# Fitting a Nanobody to a Streptomyces YwqK Antitoxin

A protein surface that mixes oily and charged side chains poses a chemical problem: a binder must cover the nonpolar patches without stripping water from charges it cannot pair. The site considered here, on a YwqK family antitoxin from Streptomyces, presented such a mixture across its strands and adjoining loops.

Target sequence: MSSMRRVDADDPDVDIDMGNRMLYQDELFTGEVAEYQGEQIVCLDVYLDGVRNGLSQMWYPDGAQKLKGTVVNGSALGEFLEWHPNGVLKSRKFFDDDIYSLKEESVWDEQGNLVREWRREDG

Starting nanobody sequence: QVQLVETGGGLVQPGGSLRLSCTASGFFPLNQEMNWVRQAPGKGLEWLSGIETLTDDIYYADSVKGRFTISRDNAKNTLYLQMNSLQPDDTAVYFCAKNKFASGYGAKRKDSIDYWGQGTQVTVSS

In silico complex, binder last:
């Protein structure tokens, strides 16, 4: 169990091939790719052989969590949570592994009131 | 191989409206900003609007704010641009485009836009 290598998304050695796969120094990248605003990390994604695969996270510039979920082979899978800047839950999305599409969504306002809710009907 | 195909352009009179569509094929990117840009005859590229795919955060250039509306349909892998109150200055080839990597805050203006569609012509003329 070794720590993953992390590279900055703005690193000049980071590139994308014609298949939209992440390269580092011309090789498919495995590890974490981070984006910063100043010194504050604002995005972090895990890649396996150039494709997003693992934890996907975003933060507001003040460090508060903005988004968290899991990507498998380039597609969202399972639960994605998003928070308002004040820390209140903003949305919950659930992605089905059968067709790579949204199955459930709940959205809340900044006071925590449910604003919208939707579920795909199984035929 | 990802391809972006824009449709919906055409000739319209001043004050008119058009709705552009952009369909992506190939591997579906996540945590990316999808954008609309345009190029008027003899001019450079102008960024217009973008949407972050997971948060649905939406951004507009001042030149189109209030007249253009970006949206998308995740189920159909389609990006839209509704353009209202069109004027001759809006005459251009319009492209959908994506950023190079996963984007966090404020990526709408970065020089990291890597991939473009073939474009669709919009002409506003009386």
């Amino acid at each position: 169990m070794s720590s993953m290598r992390r590279v900055d998304a703005d690193d000049p050695d980071v590139d994308i091939d014609m298949g939209n796969r992440m390269l580092y120094q011309d090789e498919l990248f495995t590890g974490e790719v981070a984006e910063y605003q100043g010194e504050q990390i604002v995005c972090l994604d895990v890649y396996l052989d150039g494709v997003r695969n693992g934890l996907s996270q975003m933060w507001y510039p003040d460090g508060a969590q903005k988004l968290k979920g899991t990507v498998v082979n380039g597609s969202a899978l399972g639960e994605f949570l998003e928070w308002h800047p004040n820390g209140v839950l903003k949305s919950r999305k659930f992605f089905d592994d059968d067709i790579y599409s949204l199955k459930e969504e709940s959205v809340w306002d900044e006071q925590g009131n449910l604003v919208r809710e939707w579920r795909r009907e199984d035929g | 191989q990802v391809q972006l195909v824009e449709t919906g352009g055409g000739l319209v009179q001043p004050g008119g409206s058009l709705r552009l569509s952009c369909t992506a094929s190939g591997f579906f990117p996540l945590n990316q900003e999808m954008n609309w840009v345009r190029q008027a005859p003899g001019k450079g590229l102008e960024w217009l609007s973008g949407i972050e795919t997971l948060t649905d955060d939406i951004y507009y250039a001042d030149s189109v704010k209030g007249r253009f509306t970006i949206s998308r349909d995740n189920a159909k892998n389609t990006l839209y641009l509704q353009m209202n109150s069109l004027q001759p200055d809006d005459t251009a080839v319009y492209f959908c485009a994506k950023n190079k990597f996963a984007s966090g805050y404020g990526a709408k203006r970065k020089d990291s836009i890597d991939y473009w569609g073939q474009g669709t012509q919009v002409t506003v003329s009386s």

Each candidate was compared with its parent, the best design up to that point. All structures and binding effects, however plausible, were computed rather than measured. Numbering runs sequentially along each chain, not by an antibody scheme, and residues belong to the nanobody unless assigned to the target.

## Candidate 1: E52H

Glu52 in CDR2 only grazed target Met58. According to the prediction, the E52H variant bound better than the starting design, and it became the parent. His52 rested against the methionine, suggesting that a compact ring suited this nonpolar neighbor better than a carboxylate.

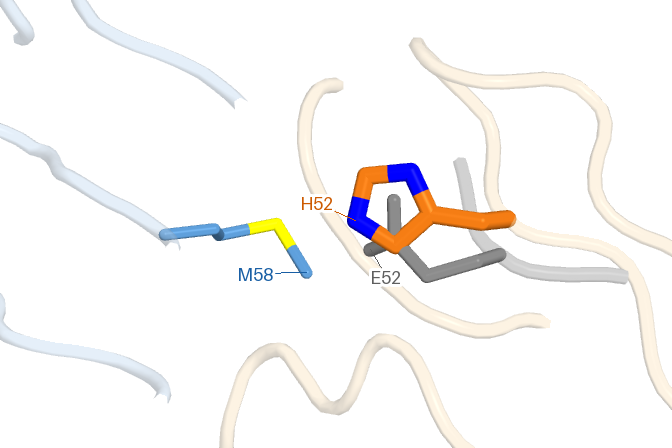
E52H beside target Met58, with the old side chain gray, the new one orange and target residues blue. In every panel, a dashed line is a polar contact in that particular model; a bond that most other predictions lack is treated as absent in the text.

## Candidate 2: H52Q/G104P

His52 lay against target Met58, while Gly104 in CDR3 brushed target Cys43, Met58 and Lys66. Predicted binding was essentially unchanged by H52Q/G104P, and the parent stayed. Both new residues touched the target only lightly. The edits could have been individually neutral or could have offset each other.

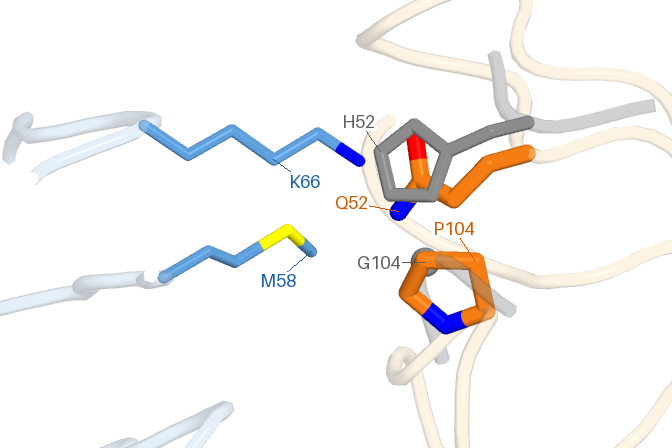
H52Q/G104P with target Met58 and Lys66.

## Candidate 3: D114H

Asp114 in CDR3 leaned on target Ile16. The modelled outcome of D114H was an improvement, and the edit was kept. His114 preserved that packing and added a hydrogen bond to the same residue's backbone, a plausible source of the gain. Phe28 and Thr55 also picked up contacts.

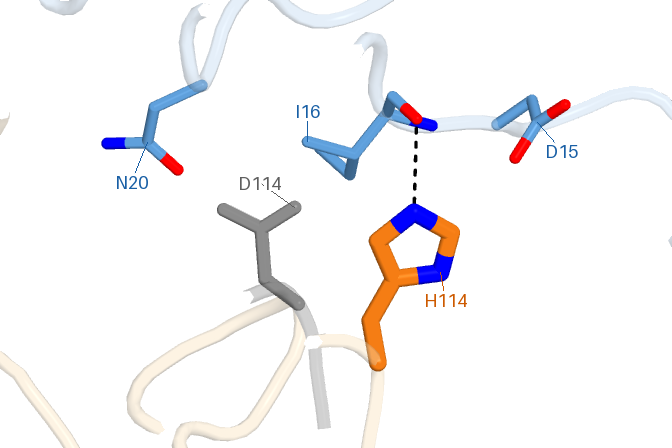
D114H with target Asp15, Ile16 and Asn20.

## Candidate 4: F28K/K110I

Phe28 in CDR1 covered target Gly74, Ser75 and Ala76, whereas Lys110 in CDR3 had no lasting contact. The F28K/K110I variant was predicted to be a stronger binder and became the parent. Lys28 stayed against target Gly74 and hydrogen-bonded to target Ser75, while Phe101 and Ser103 engaged target Glu35. A polar side chain may have suited that target loop, although a contribution from Ile110, still without a partner, could not be excluded.

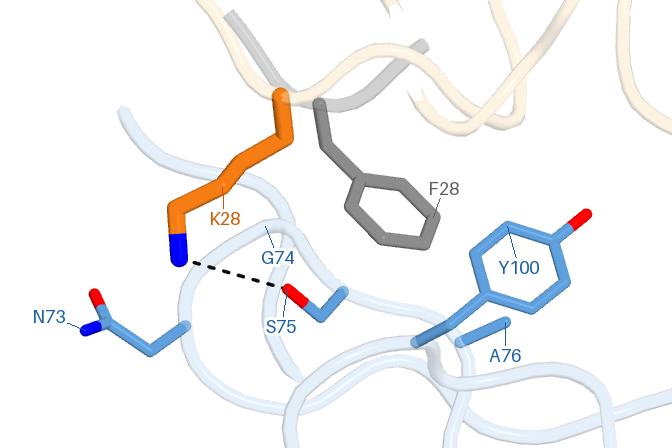
F28K with target Asn73, Gly74, Ser75, Ala76 and Tyr100.

## Candidate 5: H52Y

His52 in CDR2 still sat against target Met58. H52Y was computed to reduce affinity sharply and was discarded. Tyr52 also reached the methionine, but the hydrogen bond from the Leu54 backbone to target Lys93 disappeared. The larger ring probably displaced the surrounding loop.

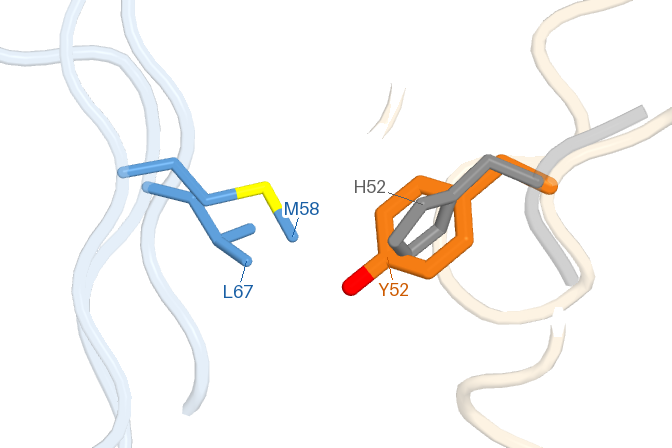
H52Y with target Met58 and Leu67.

## Candidate 6: G104K/Y105H

In CDR3, Gly104 skimmed target Met58, and Tyr105 rested on target Val42 and Pro61. With G104K/Y105H, the nanobody was predicted to bind more loosely, so neither edit was kept. Lys104 only brushed target Glu35, and His105 only brushed target Glu35 and Gln37. Losing the tyrosine's nonpolar packing was a likely cost, though the lysine may have shared the blame.

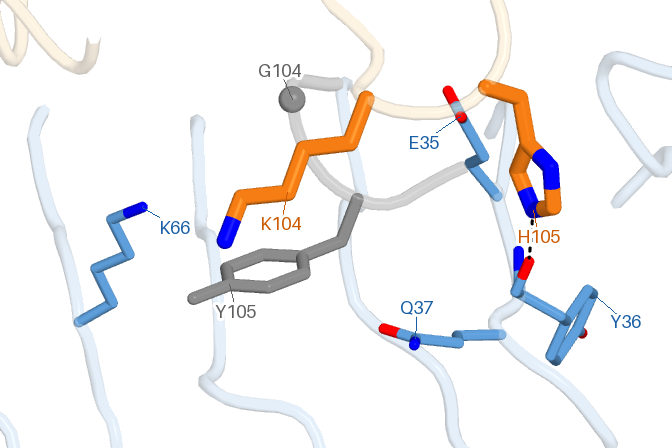
G104K/Y105H with target Glu35, Tyr36, Gln37 and Lys66, the parent overlaid on the new pose.

## Candidate 7: G106S

Gly106 in CDR3 made no persistent contact with the target. According to the prediction, G106S bound about as well as the parent, which was retained. Ser106 found no partner either, so its hydroxyl apparently added little.

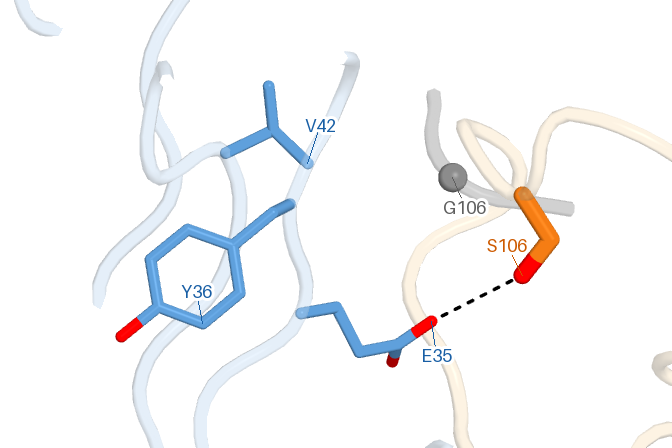
G106S with target Glu35, Tyr36 and Val42.

## Candidate 8: F101W

Phe101 in CDR3 nestled among target Ala9, Val14, Ile16, Met22, Val33 and Glu35. Predicted binding decreased with F101W, and the edit was dropped. Trp101 hydrogen-bonded to the backbone of target Ala9 but no longer lay against target Ile16 or Glu35. The bulkier indole seemed to fit this largely hydrophobic patch less well, despite its new bond.

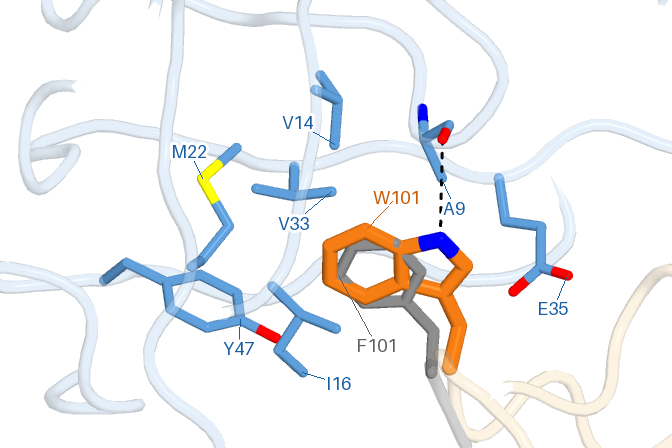
F101W among target Ala9, Val14, Ile16, Met22, Val33, Glu35 and Tyr47.

## Candidate 9: L54R/D57I

In CDR2, Leu54 contacted target Leu67, Phe80 and Phe95, and its backbone bonded to target Lys93. Asp57 formed a salt bridge with target Lys66. The modelled outcome of L54R/D57I was a large loss, and the parent stayed. No reliable binding arrangement emerged, so new contacts could not be assigned. Placing a charge in an oily patch and removing a salt bridge were both plausible causes.

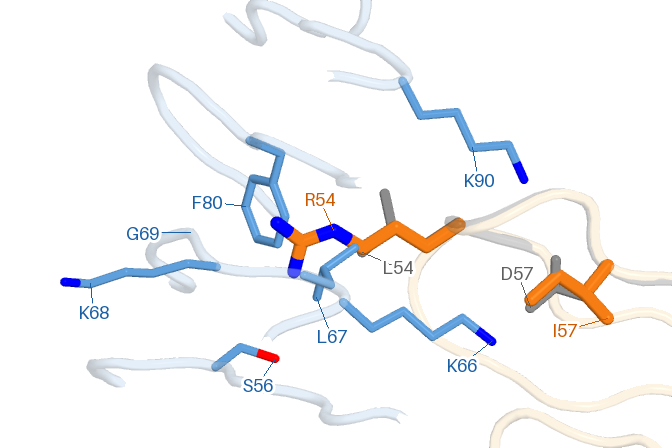
L54R/D57I overlaid on the parent's pose, with target residues including Lys66, Leu67 and Phe80.

## Candidate 10: D57N/K98R

Asp57 paired with target Lys66, and Lys98 in CDR3 hydrogen-bonded to target Asn20. The D57N/K98R variant was predicted to be a far weaker binder and was set aside. Its placement on the target was uncertain. Asparagine lacks aspartate's charge and arginine has a broader tip than lysine, so either edit might have disrupted a polar pairing.

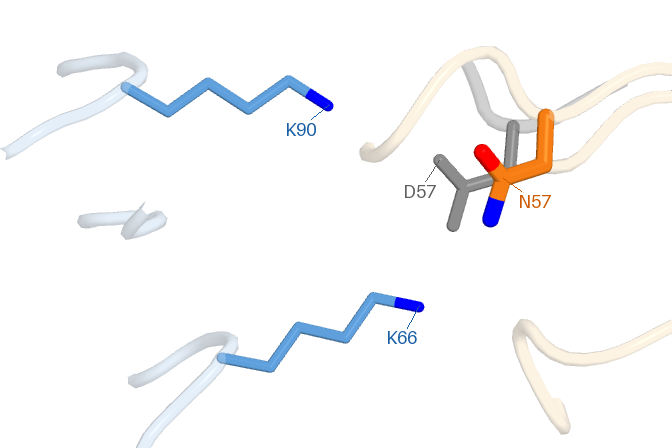
D57N with target Lys66 and Lys90.

## Candidate 11: K98Y

Lys98, the hydrogen-bond donor to target Asn20, was next changed alone. K98Y was computed to reduce affinity and was not kept. Tyr98 scarcely reached the asparagine, and a backbone hydrogen bond between framework Val2 and target Met18 also vanished. A rigid ring probably could not position its donor as the flexible lysine had.

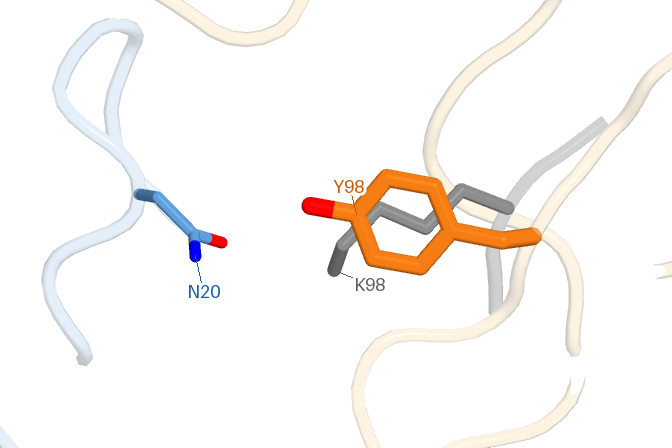
K98Y beside target Asn20.

## Candidate 12: F27L

Phe27 in CDR1 pressed against target Asn20. With F27L, the nanobody was expected to bind much like the parent, which remained in place. Leu27 made only glancing contact, but Tyr115 now met the same asparagine and Lys28 bonded to the backbone of target Asn73, perhaps compensating.

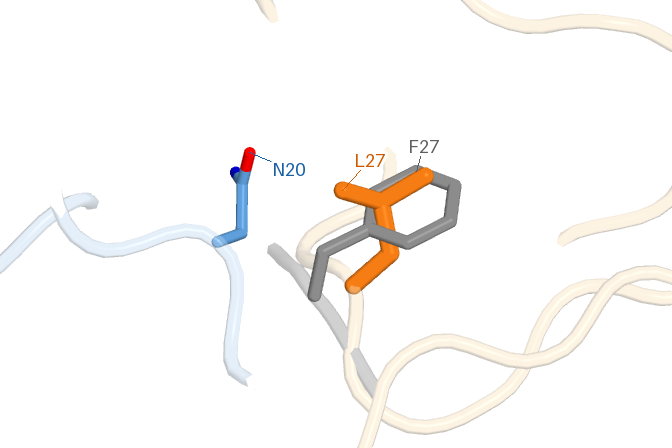
F27L beside target Asn20.

## Candidate 13: P29L/S112K

Neither Pro29 in CDR1 nor Ser112 in CDR3 consistently touched the target. According to the prediction, P29L/S112K bound better, and both edits were carried forward. Leu29 remained unengaged, while Lys112 formed a salt bridge with target Asp10. That charge pair was the likeliest explanation, although replacing proline might also have relaxed CDR1.

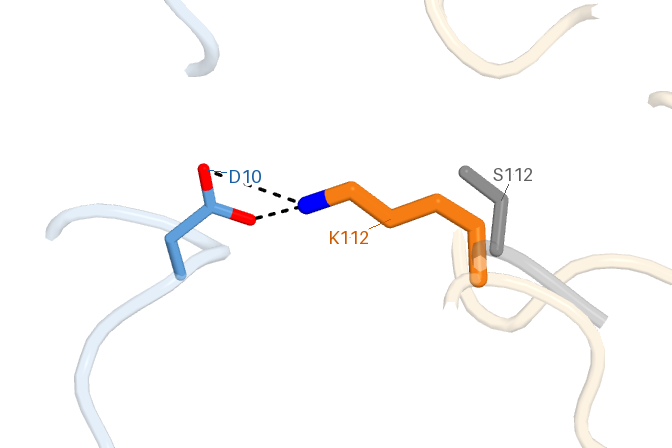
S112K beside target Asp10.

## Candidate 14: E33F

Glu33 in CDR1 had no stable partner on the target. Predicted binding showed little change with E33F, and the parent stayed. Phe33 likewise made no lasting contact, which probably explained why so different a side chain was tolerated.

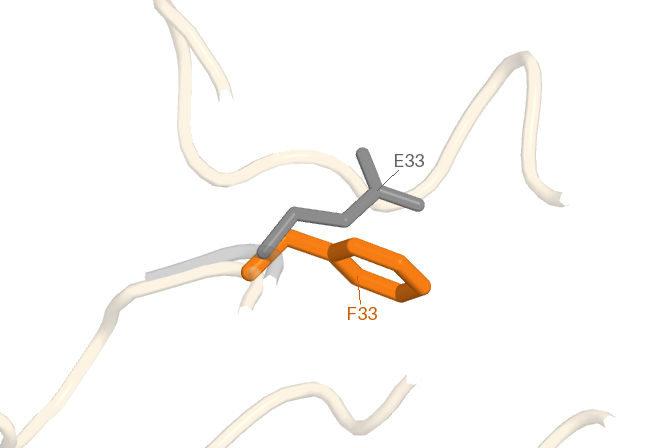
E33F, with no target residue near enough to draw.

## Candidate 15: G104P/K108G

In this parent, neither Gly104 nor Lys108 in CDR3 engaged the target steadily. The modelled outcome of G104P/K108G was an improvement, making it the new parent. Pro104 settled onto target Met58, His52 regained packing there that had lapsed in candidate 13, and Tyr105 reached target Cys43. Gly108 had no partner.

Proline may have supplied nonpolar surface and stiffened the loop. However, it had brought no predicted gain alongside H52Q in an earlier parent, and it was never tested alone.

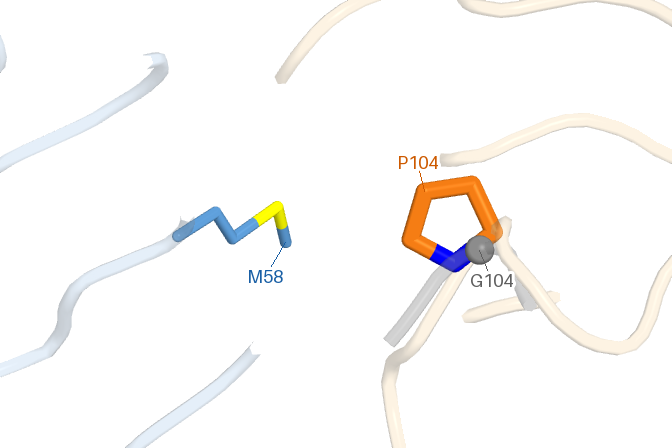
G104P beside target Met58.

## Candidate 16: S103K

Ser103 in CDR3 hydrogen-bonded to target Glu35. The S103K variant was predicted to be a weaker binder and was rejected. Yet Lys103 formed a salt bridge with target Asp10 and hydrogen bonds with target Glu35 and Tyr36. These contacts did not explain the decline, though lost packing of Leu54 on target Phe95 and Tyr105 on target Cys43 may have outweighed them.

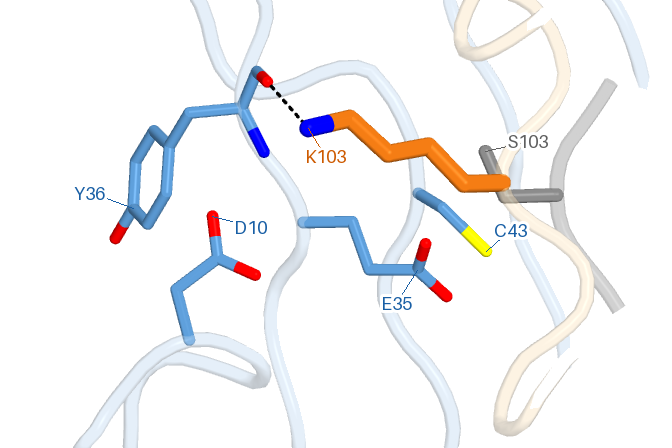
S103K with target Asp10, Glu35, Tyr36 and Cys43.

## Candidate 17: K28T/L54W

Lys28 in CDR1 now only grazed target Ser75 and Tyr100. Leu54 in CDR2 lay against target Phe80 and Phe95, its backbone bonded to target Lys93. With K28T/L54W, the nanobody was predicted to bind far more loosely, and the parent stayed. Thr28 had no steady partner, while Trp54 spread over more of the target but lost the backbone bond. Excess bulk was a likely cause, although the edits were not separated.

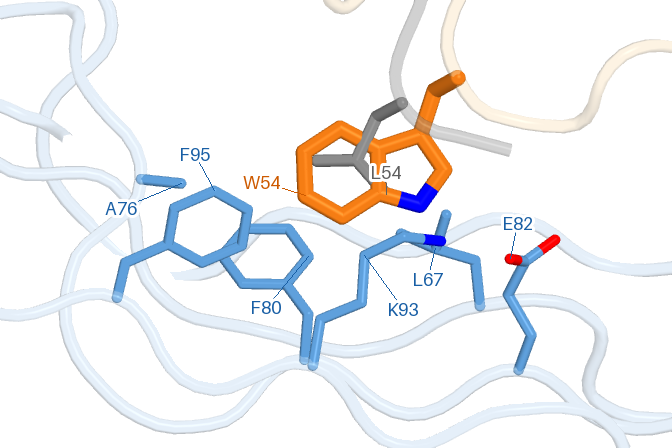
L54W with target Leu67, Ala76, Phe80, Glu82, Lys93 and Phe95.

## The resulting design

Candidate 15 ranked best overall, with predicted binding far better than that of the starting design. It carried F28K/P29L/E52H/G104P/K108G/K110I/S112K/D114H.

Final sequence: QVQLVETGGGLVQPGGSLRLSCTASGFKLLNQEMNWVRQAPGKGLEWLSGIHTLTDDIYYADSVKGRFTISRDNAKNTLYLQMNSLQPDDTAVYFCAKNKFASPYGAGRIDKIHYWGQGTQVTVSS

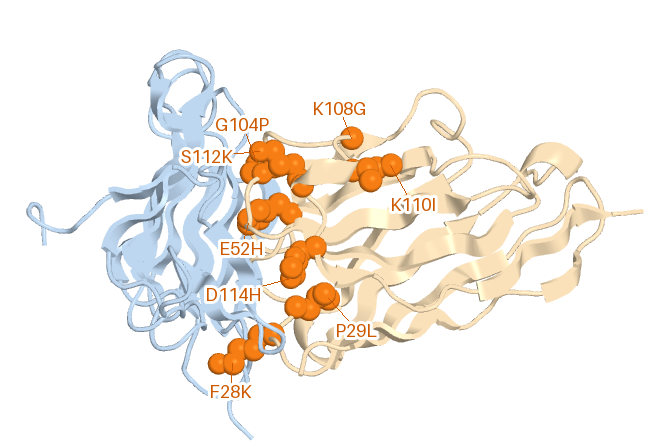
The final complex, with the target pale blue, the nanobody pale orange and side chains that differ from the start as orange spheres.

## What this target wanted from a binder

The predictions favored nonpolar groups of matched size: Phe101 in the patch around target Val14, Ile16 and Met22, Leu54 against target Phe80 and Phe95, and Tyr105 over target Val42 and Pro61. The compact rings of His52 and Pro104 covered target Met58.

Around this packing, they favored complementary polar groups. Asp57 and Lys112 supplied opposite charges for target Lys66 and Asp10, respectively. Lys98 hydrogen-bonded to target Asn20, the small Ser103 to target Glu35, and His114 to the backbone of target Ile16.

Single edits at nanobody positions 27, 33 and 106 made little predicted difference. The changes to avoid were bulkier replacements at 52, 98, 101 and 103 and, on the less direct evidence of paired edits, charge or bulk at 54, loss of the acid at 57 and loss of the tyrosine at 105. In these models, a larger side chain often gained contacts while giving up ones that appeared to matter more.